The target is a bacterial transcriptional repressor.

Target sequence: MTKPAQTTLRLTPRRQIILEILRERGHLDAYGLLELARRKDPRISLATVYRALAYFRERNLIQGRSFGEGRSHFEVHDAGTGAHAHFVCTRCGKVREVKGKFIRDMEALAQRERFRVTGAHLDLFGLCGDCAAR

Starting binder sequence: GPPILNIFIEQDDEGMLVIIKAKSKEIQSKLYDFFTEVAKENPDYRVVQLPGGNNLTILTSPKVTKEELLAAIDEFEKLVQ

This is the structural model for those sequences.
């Protein structure tokens, strides 16, 4: 039986910093990731962030998606990705994950129908509170 | 006339991050093909494929100088005029 060559990870200290931030925060673009990473190692460059993202993507540890305006956000692949929704501010680009009662109702409906949800995608576009108040 | 490319370059001790946005999708597609060919011929260039966005993203080794990179971009610009 042949094992895949890609099952072994090499996590340098900077790769570990970046991966842990993605696990904790989820849904970050490269600049948000850079800002948080620099709190732990001020010498981290945007290039280092992109190198880490490329490394993780090649090994299928992260996924990325664009929200309406072509901005890429990155998150760790989770084994059980349930349904969730995002609020996307069309003015500032901030993305917020939503888990409220609506999502729980849809999951409860799926369970009653004996449908096993392995993923869902819902984006709502509008203005965040800060942008709406201006 | 207005520039056909917007170019971001950041250099560190491991090489360069280069992000290029062309003014049109036609030029962007040609830009991607051009640098994909450069990367095939020169392992010190790597075209990075990340989901989302239409920008061309390139990572280089430290052996690629900024002058060398800018010359390659200039060569591309001459080809599309």
């Amino acid at each position: 039986m042949t094992k895949p060559a890609q099952t072994t990870l090499r996590l340098t200290p900077r790769r570990q910093i970046i991966l842990e931030i993605l696990r904790e925060r989820g849904h970050l673009d490269a600049y948000g990731l850079l800002e948080l990473a620099r709190r732990k190692d001020p010498r981290i460059s945007l290039a280092t962030v992109y190198r880490a993202l490329a490394y993780f993507r090649e090994r299928n540890l992260i996924q990325g998606r664009s929200f309406g305006e072509g901005r890429s956000h990155f998150e760790v692949h989770d084994a059980g990705t349930g349904a969730h929704a995002h609020f996307v501010c069309t003015r500032c680009g901030k993305v917020r994950e939503v888990k409220g009662k609506f999502i729980r109702d849809m999951e409860a409906l799926a369970q009653r129908e004996r449908f096993r949800v392995t993923g869902a995608h819902l984006d709502l576009f509008g203005l965040c509170g800060d942008c709406a108040a201006r | 006339g207005p520039p056909i490319l917007n170019i971001f370059i950041e250099q560190d001790d491991e090489g360069m991050l280069v992000i290029i946005k062309a003014k049109s999708k036609e030029i962007q597609s040609k830009l991607y093909d051009f640098f994909t060919e450069v990367a095939k011929e020169n392992p010190d260039y790597r075209v990075v494929q990340l989901p989302g966005g239409n920008n061309l993203t390139i990572l280089t080794s430290p052996k690629v100088t900024k002058e060398e990179l800018l010359a390659a971009i200039d060569e591309f610009e001459k080809l599309v005029q």

All structures here are computed models of the binder with its target, so the outcomes are predictions rather than measurements.

## Mutant 1: positions 12 and 14

The binder mutations D12->S and E14->D are strongly disfavored by the calculation. In the starting design, both loop residues form salt bridges with target R51, and D12 also hydrogen-bonds to target S45. Serine only grazes target S45 and A47, while the shorter D14 is left with a backbone hydrogen bond to R51. Losing the charge pairing with this arginine is a likely cause, and the starting design remains the running best.

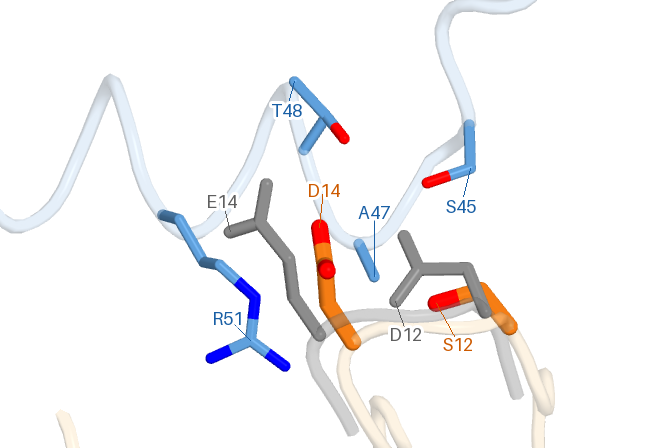
D12->S and E14->D are shown with target S45, A47, T48 and R51, with old side chains in gray, new ones in orange and target residues in blue. In every panel, a dashed line is a polar contact in that particular model; only those that persist from model to model count as bonds in the text.

## Mutant 2: positions 50 and 52

With L50->S and G52->Y, predicted affinity decreases sharply. Binder L50 reaches from a loop into a largely hydrophobic patch formed by target Y50, L53 and F74. The small, polar serine gives up this packing, and the new tyrosine merely brushes target S66. Vacating the patch probably accounts for much of the loss, although the two mutations are not separated.

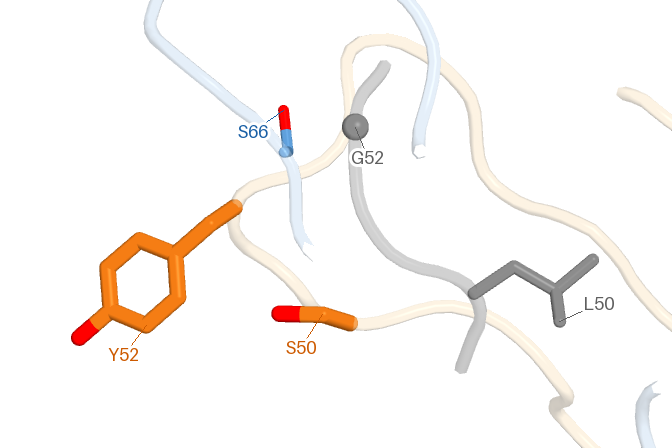
L50->S and G52->Y are shown near target S66, with the old binder laid onto the new pose.

## Mutant 3: positions 14 and 17

The mutant carrying E14->Q and L17->I ranks far worse. In the running best, E14 pairs with target R51, and L17, on the binder's second strand, rests against L46, A47 and Y50 of a target helix. Glutamine removes the charge, and isoleucine moves the side-chain branch closer to the backbone. The mutant cannot be placed reliably on the target, so its contacts offer no explanation.

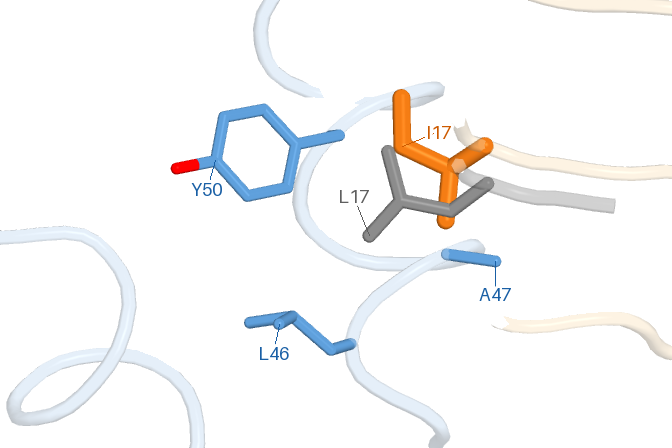
L17->I is shown with target L46, A47 and Y50.

## Mutant 4: positions 19 and 59

Combining I19->L with L59->F makes the modelled interaction stronger. Position 19, on the second strand, touches target Y50 with either side chain. On the fourth strand, F59 keeps the leucine's contacts with target Y50 and R51 and extends to A54, which binder L50 now also reaches. The larger ring may cover the helix more fully, but neither mutation is tested alone. Both are carried forward in the new running best.

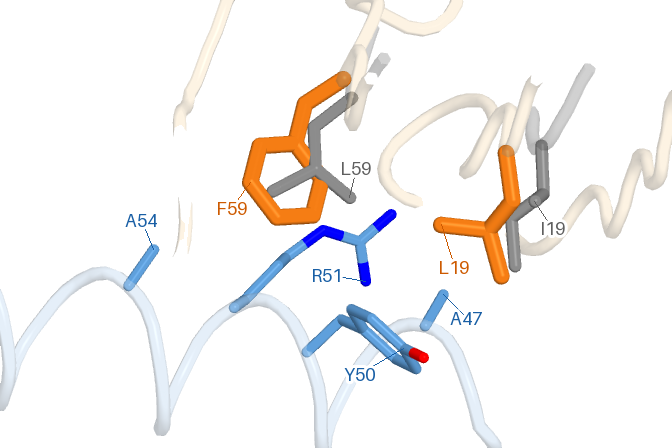
L59->F and I19->L are shown with target A47, Y50, R51 and A54.

## Mutant 5: position 19

L19->Y causes a large decrease in predicted affinity. Tyrosine lies against target Y50 just as leucine does, and binder E14 even regains a salt bridge with target R51, so the contacts do not explain the result. One possibility is that a bulky ring with a hydroxyl fits poorly where an aliphatic side chain is accommodated. L19 is retained.

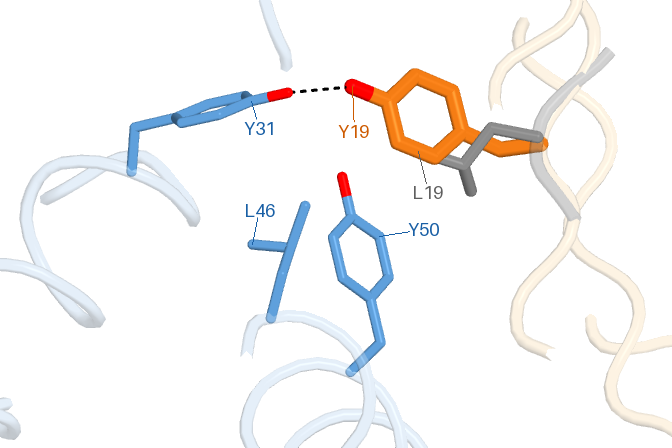
L19->Y is shown with target Y31, L46 and Y50.

## Mutant 6: positions 12 and 51

The calculation heavily disfavors D12->N together with P51->K. In the running best, D12 engages target S45 and R51, while the loop residue P51 lies against target R57, Q63, G64 and F74. The mutations remove a negative charge and add a positive one, both near target arginines, which could be electrostatically costly. This remains conjecture because the model finds no dependable binding position for the mutant.

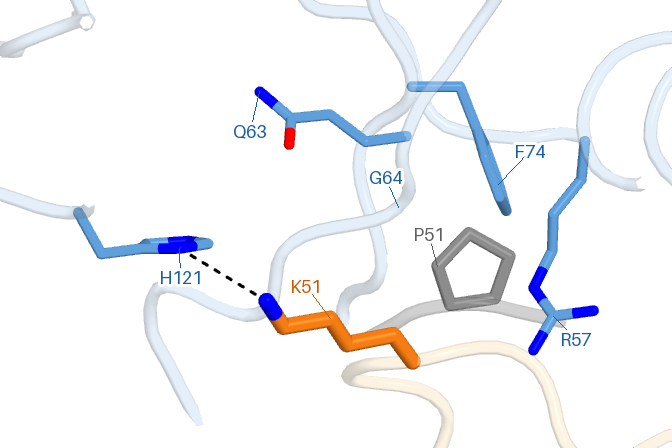
P51->K is shown with target R57, Q63, G64, F74 and H121.

## Mutant 7: positions 14 and 17

E14->I and L17->A leave the modelled interaction much weaker. Isoleucine preserves the glutamate's packing against target R51, but alanine reaches only target A47 and gives up L46 and Y50. Nearby, binder E10 loses its hydrogen bonds to the backbone of target L46 and A47. This suggests that L17 both covers the helix and helps seat E10, although the loss of charge at position 14 may contribute.

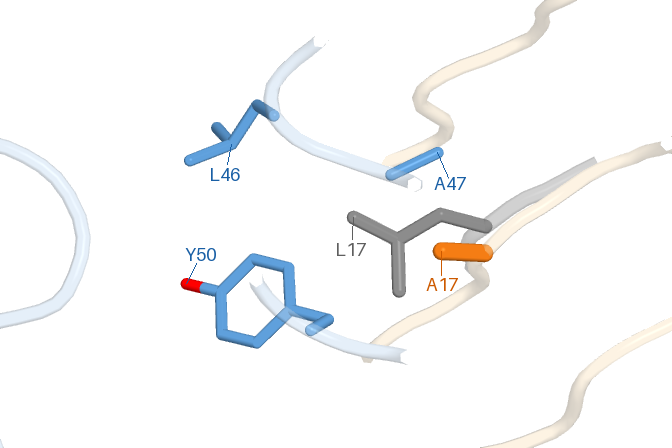
L17->A is shown with target L46, A47 and Y50.

## Mutant 8: positions 50 and 54

After L50->I and N54->S, the design ranks worse than the running best. Isoleucine still meets target Y50, A54 and F74 but no longer reaches L53. Position 54 goes from a marginal contact with target S72 to no stable contact, and binder P51 loses target Q63 and F74. Leucine's shape may suit the patch better, though the serine could share responsibility.

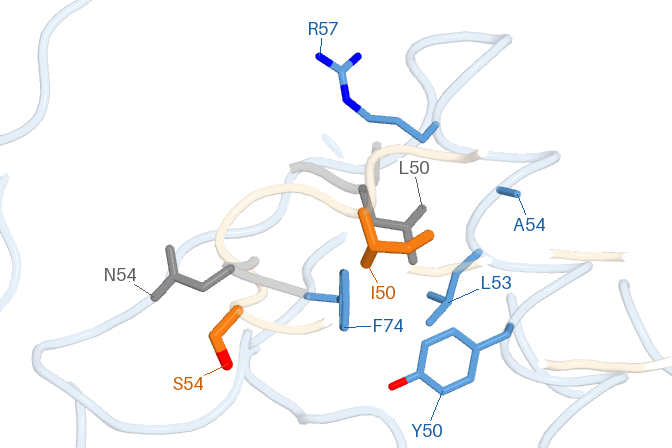
L50->I and N54->S are shown with target Y50, L53, A54, R57 and F74.

## Mutant 9: position 12

On its own, D12->N lowers predicted affinity substantially. Asparagine is nearly the same size as aspartate, yet it loses the salt bridge with target R51 and the hydrogen bond to target S45. A restored salt bridge from binder E14 to R51 does not compensate. Together with the earlier position 12 mutants, this points to a need for the negative charge, and D12 is kept.

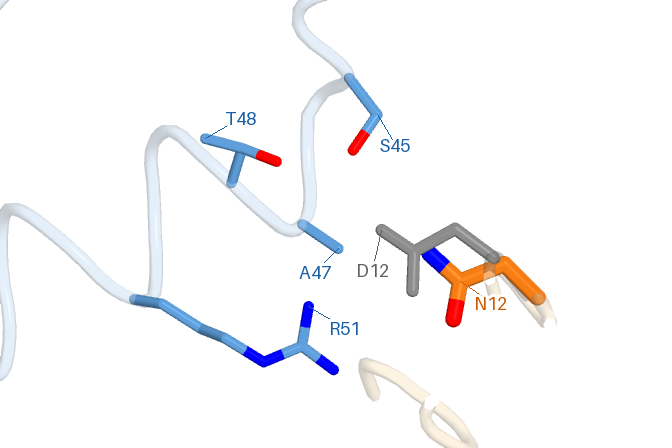
D12->N is shown with target S45, A47, T48 and R51.

## Mutant 10: positions 51 and 54

Predicted affinity increases with P51->D and N54->L. Position 51 exchanges proline's packing against target R57, Q63, G64 and F74 for a hydrogen bond to target Y50 and a salt bridge with target R71. Binder L50 also gains a backbone hydrogen bond to target S72, whereas L54 makes only glancing contact with target E69. The new polar contacts make aspartate the more plausible contributor, but its effect is not isolated here. This mutant becomes the running best.

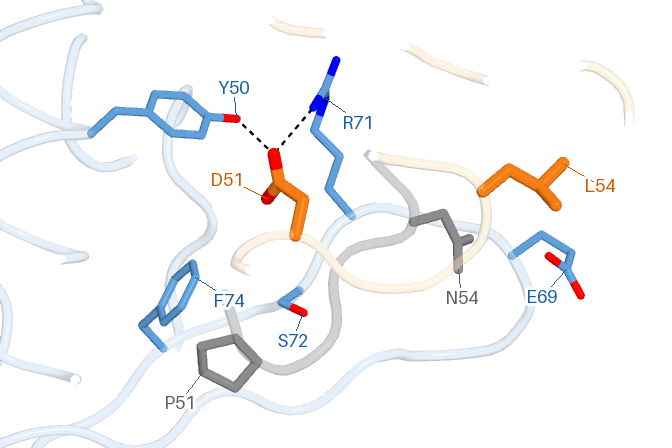
P51->D and N54->L are shown with target Y50, E69, R71, S72 and F74, with the old binder laid onto the new pose.

## Mutant 11: position 51

D51->Y is disfavored by the calculation. The tyrosine settles against target G64, S72 and F74, giving up the aspartate's bonds to target Y50 and R71. The backbone hydrogen bond from binder L50 to target S72 also disappears. Aromatic packing seems to be an incomplete substitute for these polar contacts, so D51 stays.

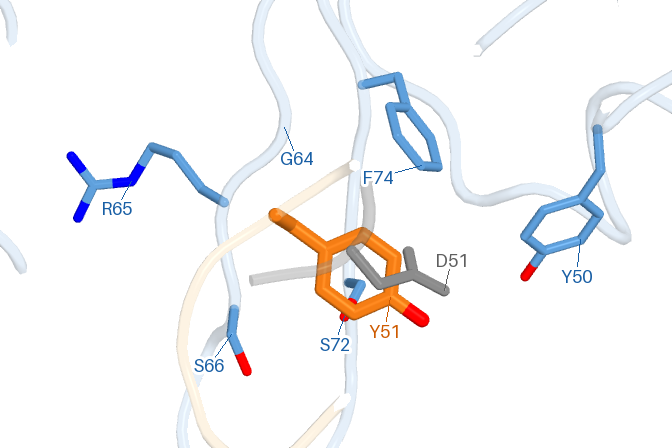
D51->Y is shown with target Y50, G64, R65, S66, S72 and F74, with the old binder laid onto the new pose.

## Mutant 12: positions 7 and 49

I7->V and Q49->D leave predicted affinity essentially unchanged. Position 7, on the first strand, has no lasting target contact in either form, and position 49 loses only a faint contact with target R57. Binder D51 shifts from target Y50 toward G64, R65 and S66, hydrogen-bonding to the last, which suggests that it has more than one workable arrangement. Neither mutation is carried forward.

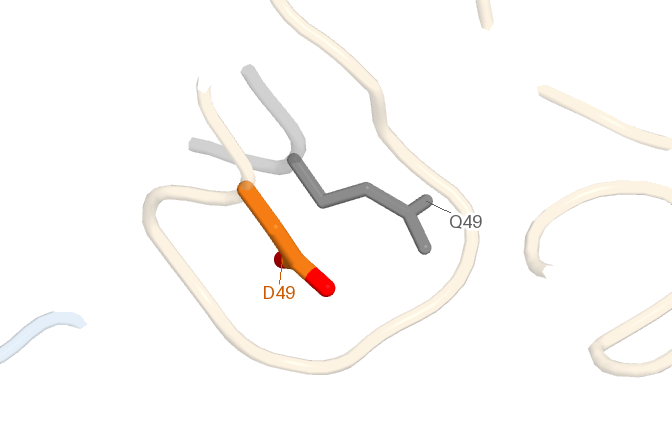
Q49->D is shown, with no target residue close enough to be drawn.

## Mutant 13: position 53

The single mutation G53->P ranks better. Glycine only skims target S66 and E69, whereas proline rests against E69 in the target loop. Binder L54 now leans on E69 too, and binder Q49 gains a backbone hydrogen bond to target R57. Proline restricts backbone motion, so it may hold the binder loop in a suitable shape as well as adding contact surface. P53 joins the running best.

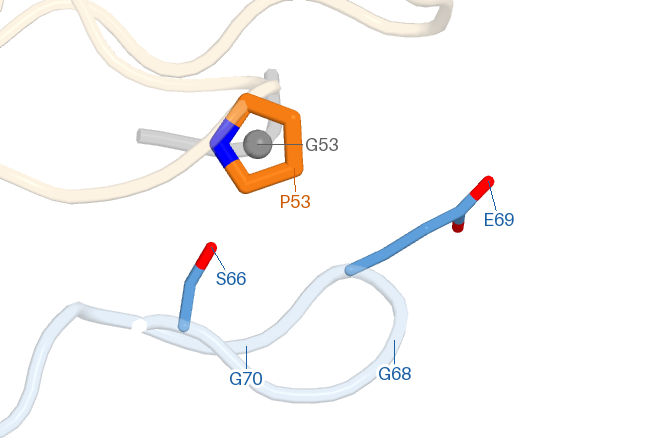
G53->P is shown with target S66, G68, E69 and G70.

## Mutant 14: position 17

With L17->Y, the modelled interaction gets much weaker. Tyrosine touches the same target residues as leucine: L46, A47 and Y50. However, binder E10 loses its hydrogen bonds to target S45 and the L46 backbone, and binder L19 loses target Y50. The larger ring appears to displace its neighbors. Given the isoleucine and alanine mutants, this site probably needs leucine's particular size and shape.

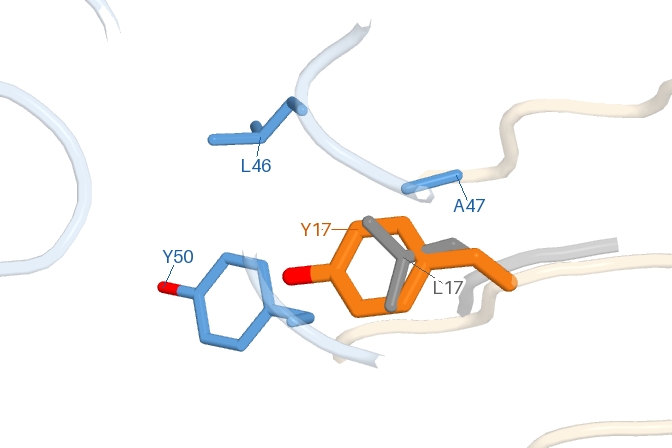
L17->Y is shown with target L46, A47 and Y50.

## Mutant 15: position 51

Predicted affinity falls steeply with D51->L. In the current running best, D51 hydrogen-bonds to target Y50 and the S72 backbone and lies against target R71. Leucine makes nonpolar contact with target Y50 and F74, but its side chain cannot form hydrogen bonds, and the backbone bond from binder L50 to target S72 is lost as well. As with tyrosine, packing apparently fails to replace the polar network.

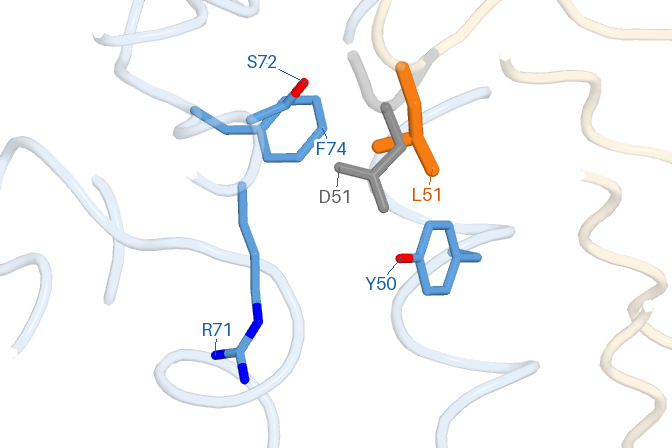
D51->L is shown with target Y50, R71, S72 and F74.

## Mutant 16: position 51

D51->K ranks far below the running best. Lysine keeps a hydrogen bond to target Y50 but loses the bond to the S72 backbone and the contact with R71. Binder L50 also loses its bond to target S72, and binder P53 loses contact with target E69. Bonding to Y50 alone thus seems insufficient, and a long, positive side chain is probably a poor match beside R71. D51 is retained.

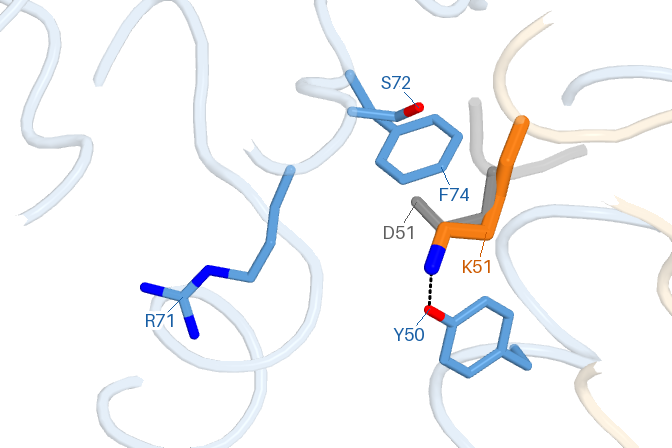
D51->K is shown with target Y50, R71, S72 and F74.

## Mutant 17: positions 8 and 19

F8->I with L19->M weakens the modelled interaction. On the first strand, F8 rests against target L46, whereas isoleucine only grazes target Y31. Methionine keeps target Y50 and picks up L46, but binder E10 loses its hydrogen bonds to target S45 and the backbone of L46 and A47. The altered packing may unseat E10, though either mutation could be responsible. The running best is unchanged.

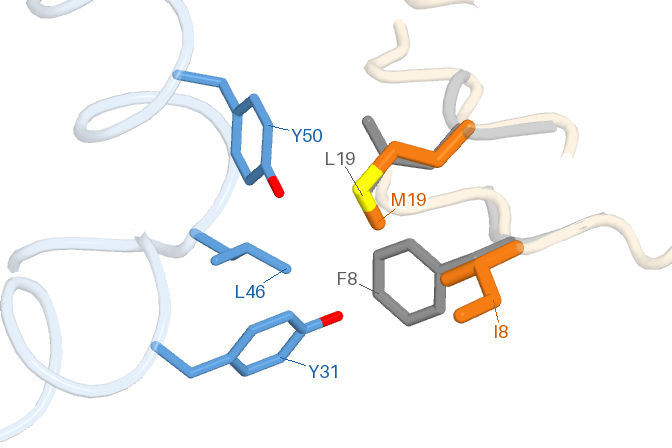
L19->M and F8->I are shown with target Y31, L46 and Y50.

## Final design

Mutant 13 is the best overall and ranks far better than the starting design, with a confidently predicted interface. It carries I19->L, P51->D, G53->P, N54->L and L59->F.

Final binder sequence: GPPILNIFIEQDDEGMLVLIKAKSKEIQSKLYDFFTEVAKENPDYRVVQLDGPLNLTIFTSPKVTKEELLAAIDEFEKLVQ

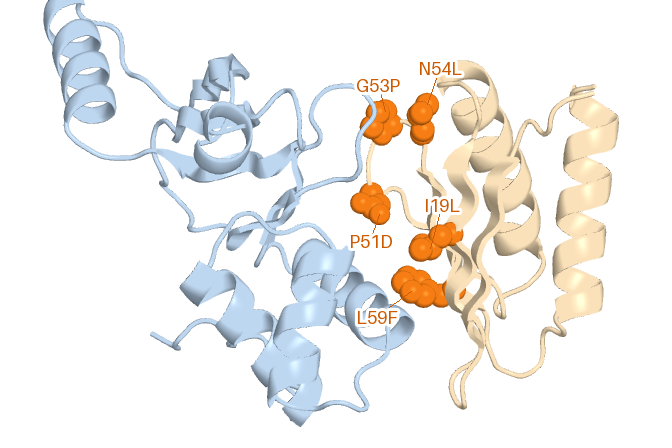
The whole final complex is shown with the target in pale blue, the binder in pale orange and the side chains that differ from the start as orange spheres.

## What the predictions favor

The predictions favor well-fitted hydrophobic side chains along the target helix that carries L46, A47, Y50 and A54. Binder F8, L17, L19 and F59 cover this surface, and binder L50 extends the packing to target L53 and F74. Leucine is preferred at positions 17, 19 and 50, although the evidence at position 50, like that for F8 and F59, comes only from paired mutations.

Acidic binder residues flank this core. E10 hydrogen-bonds to target S45 and the backbone at the start of the helix, and D12 pairs with target R51. D51 bonds to target Y50 and the S72 backbone beside R71. In the same binder loop, proline is favored over glycine at position 53, where it and L54 meet target E69.

The calculation argues against removing the charge at position 12, placing tyrosine at 17 or 19, or replacing D51 with an aromatic, aliphatic or positive side chain. Mutants that shrink L17 or L50, or that break E10's bonds to the target backbone, also rank worse.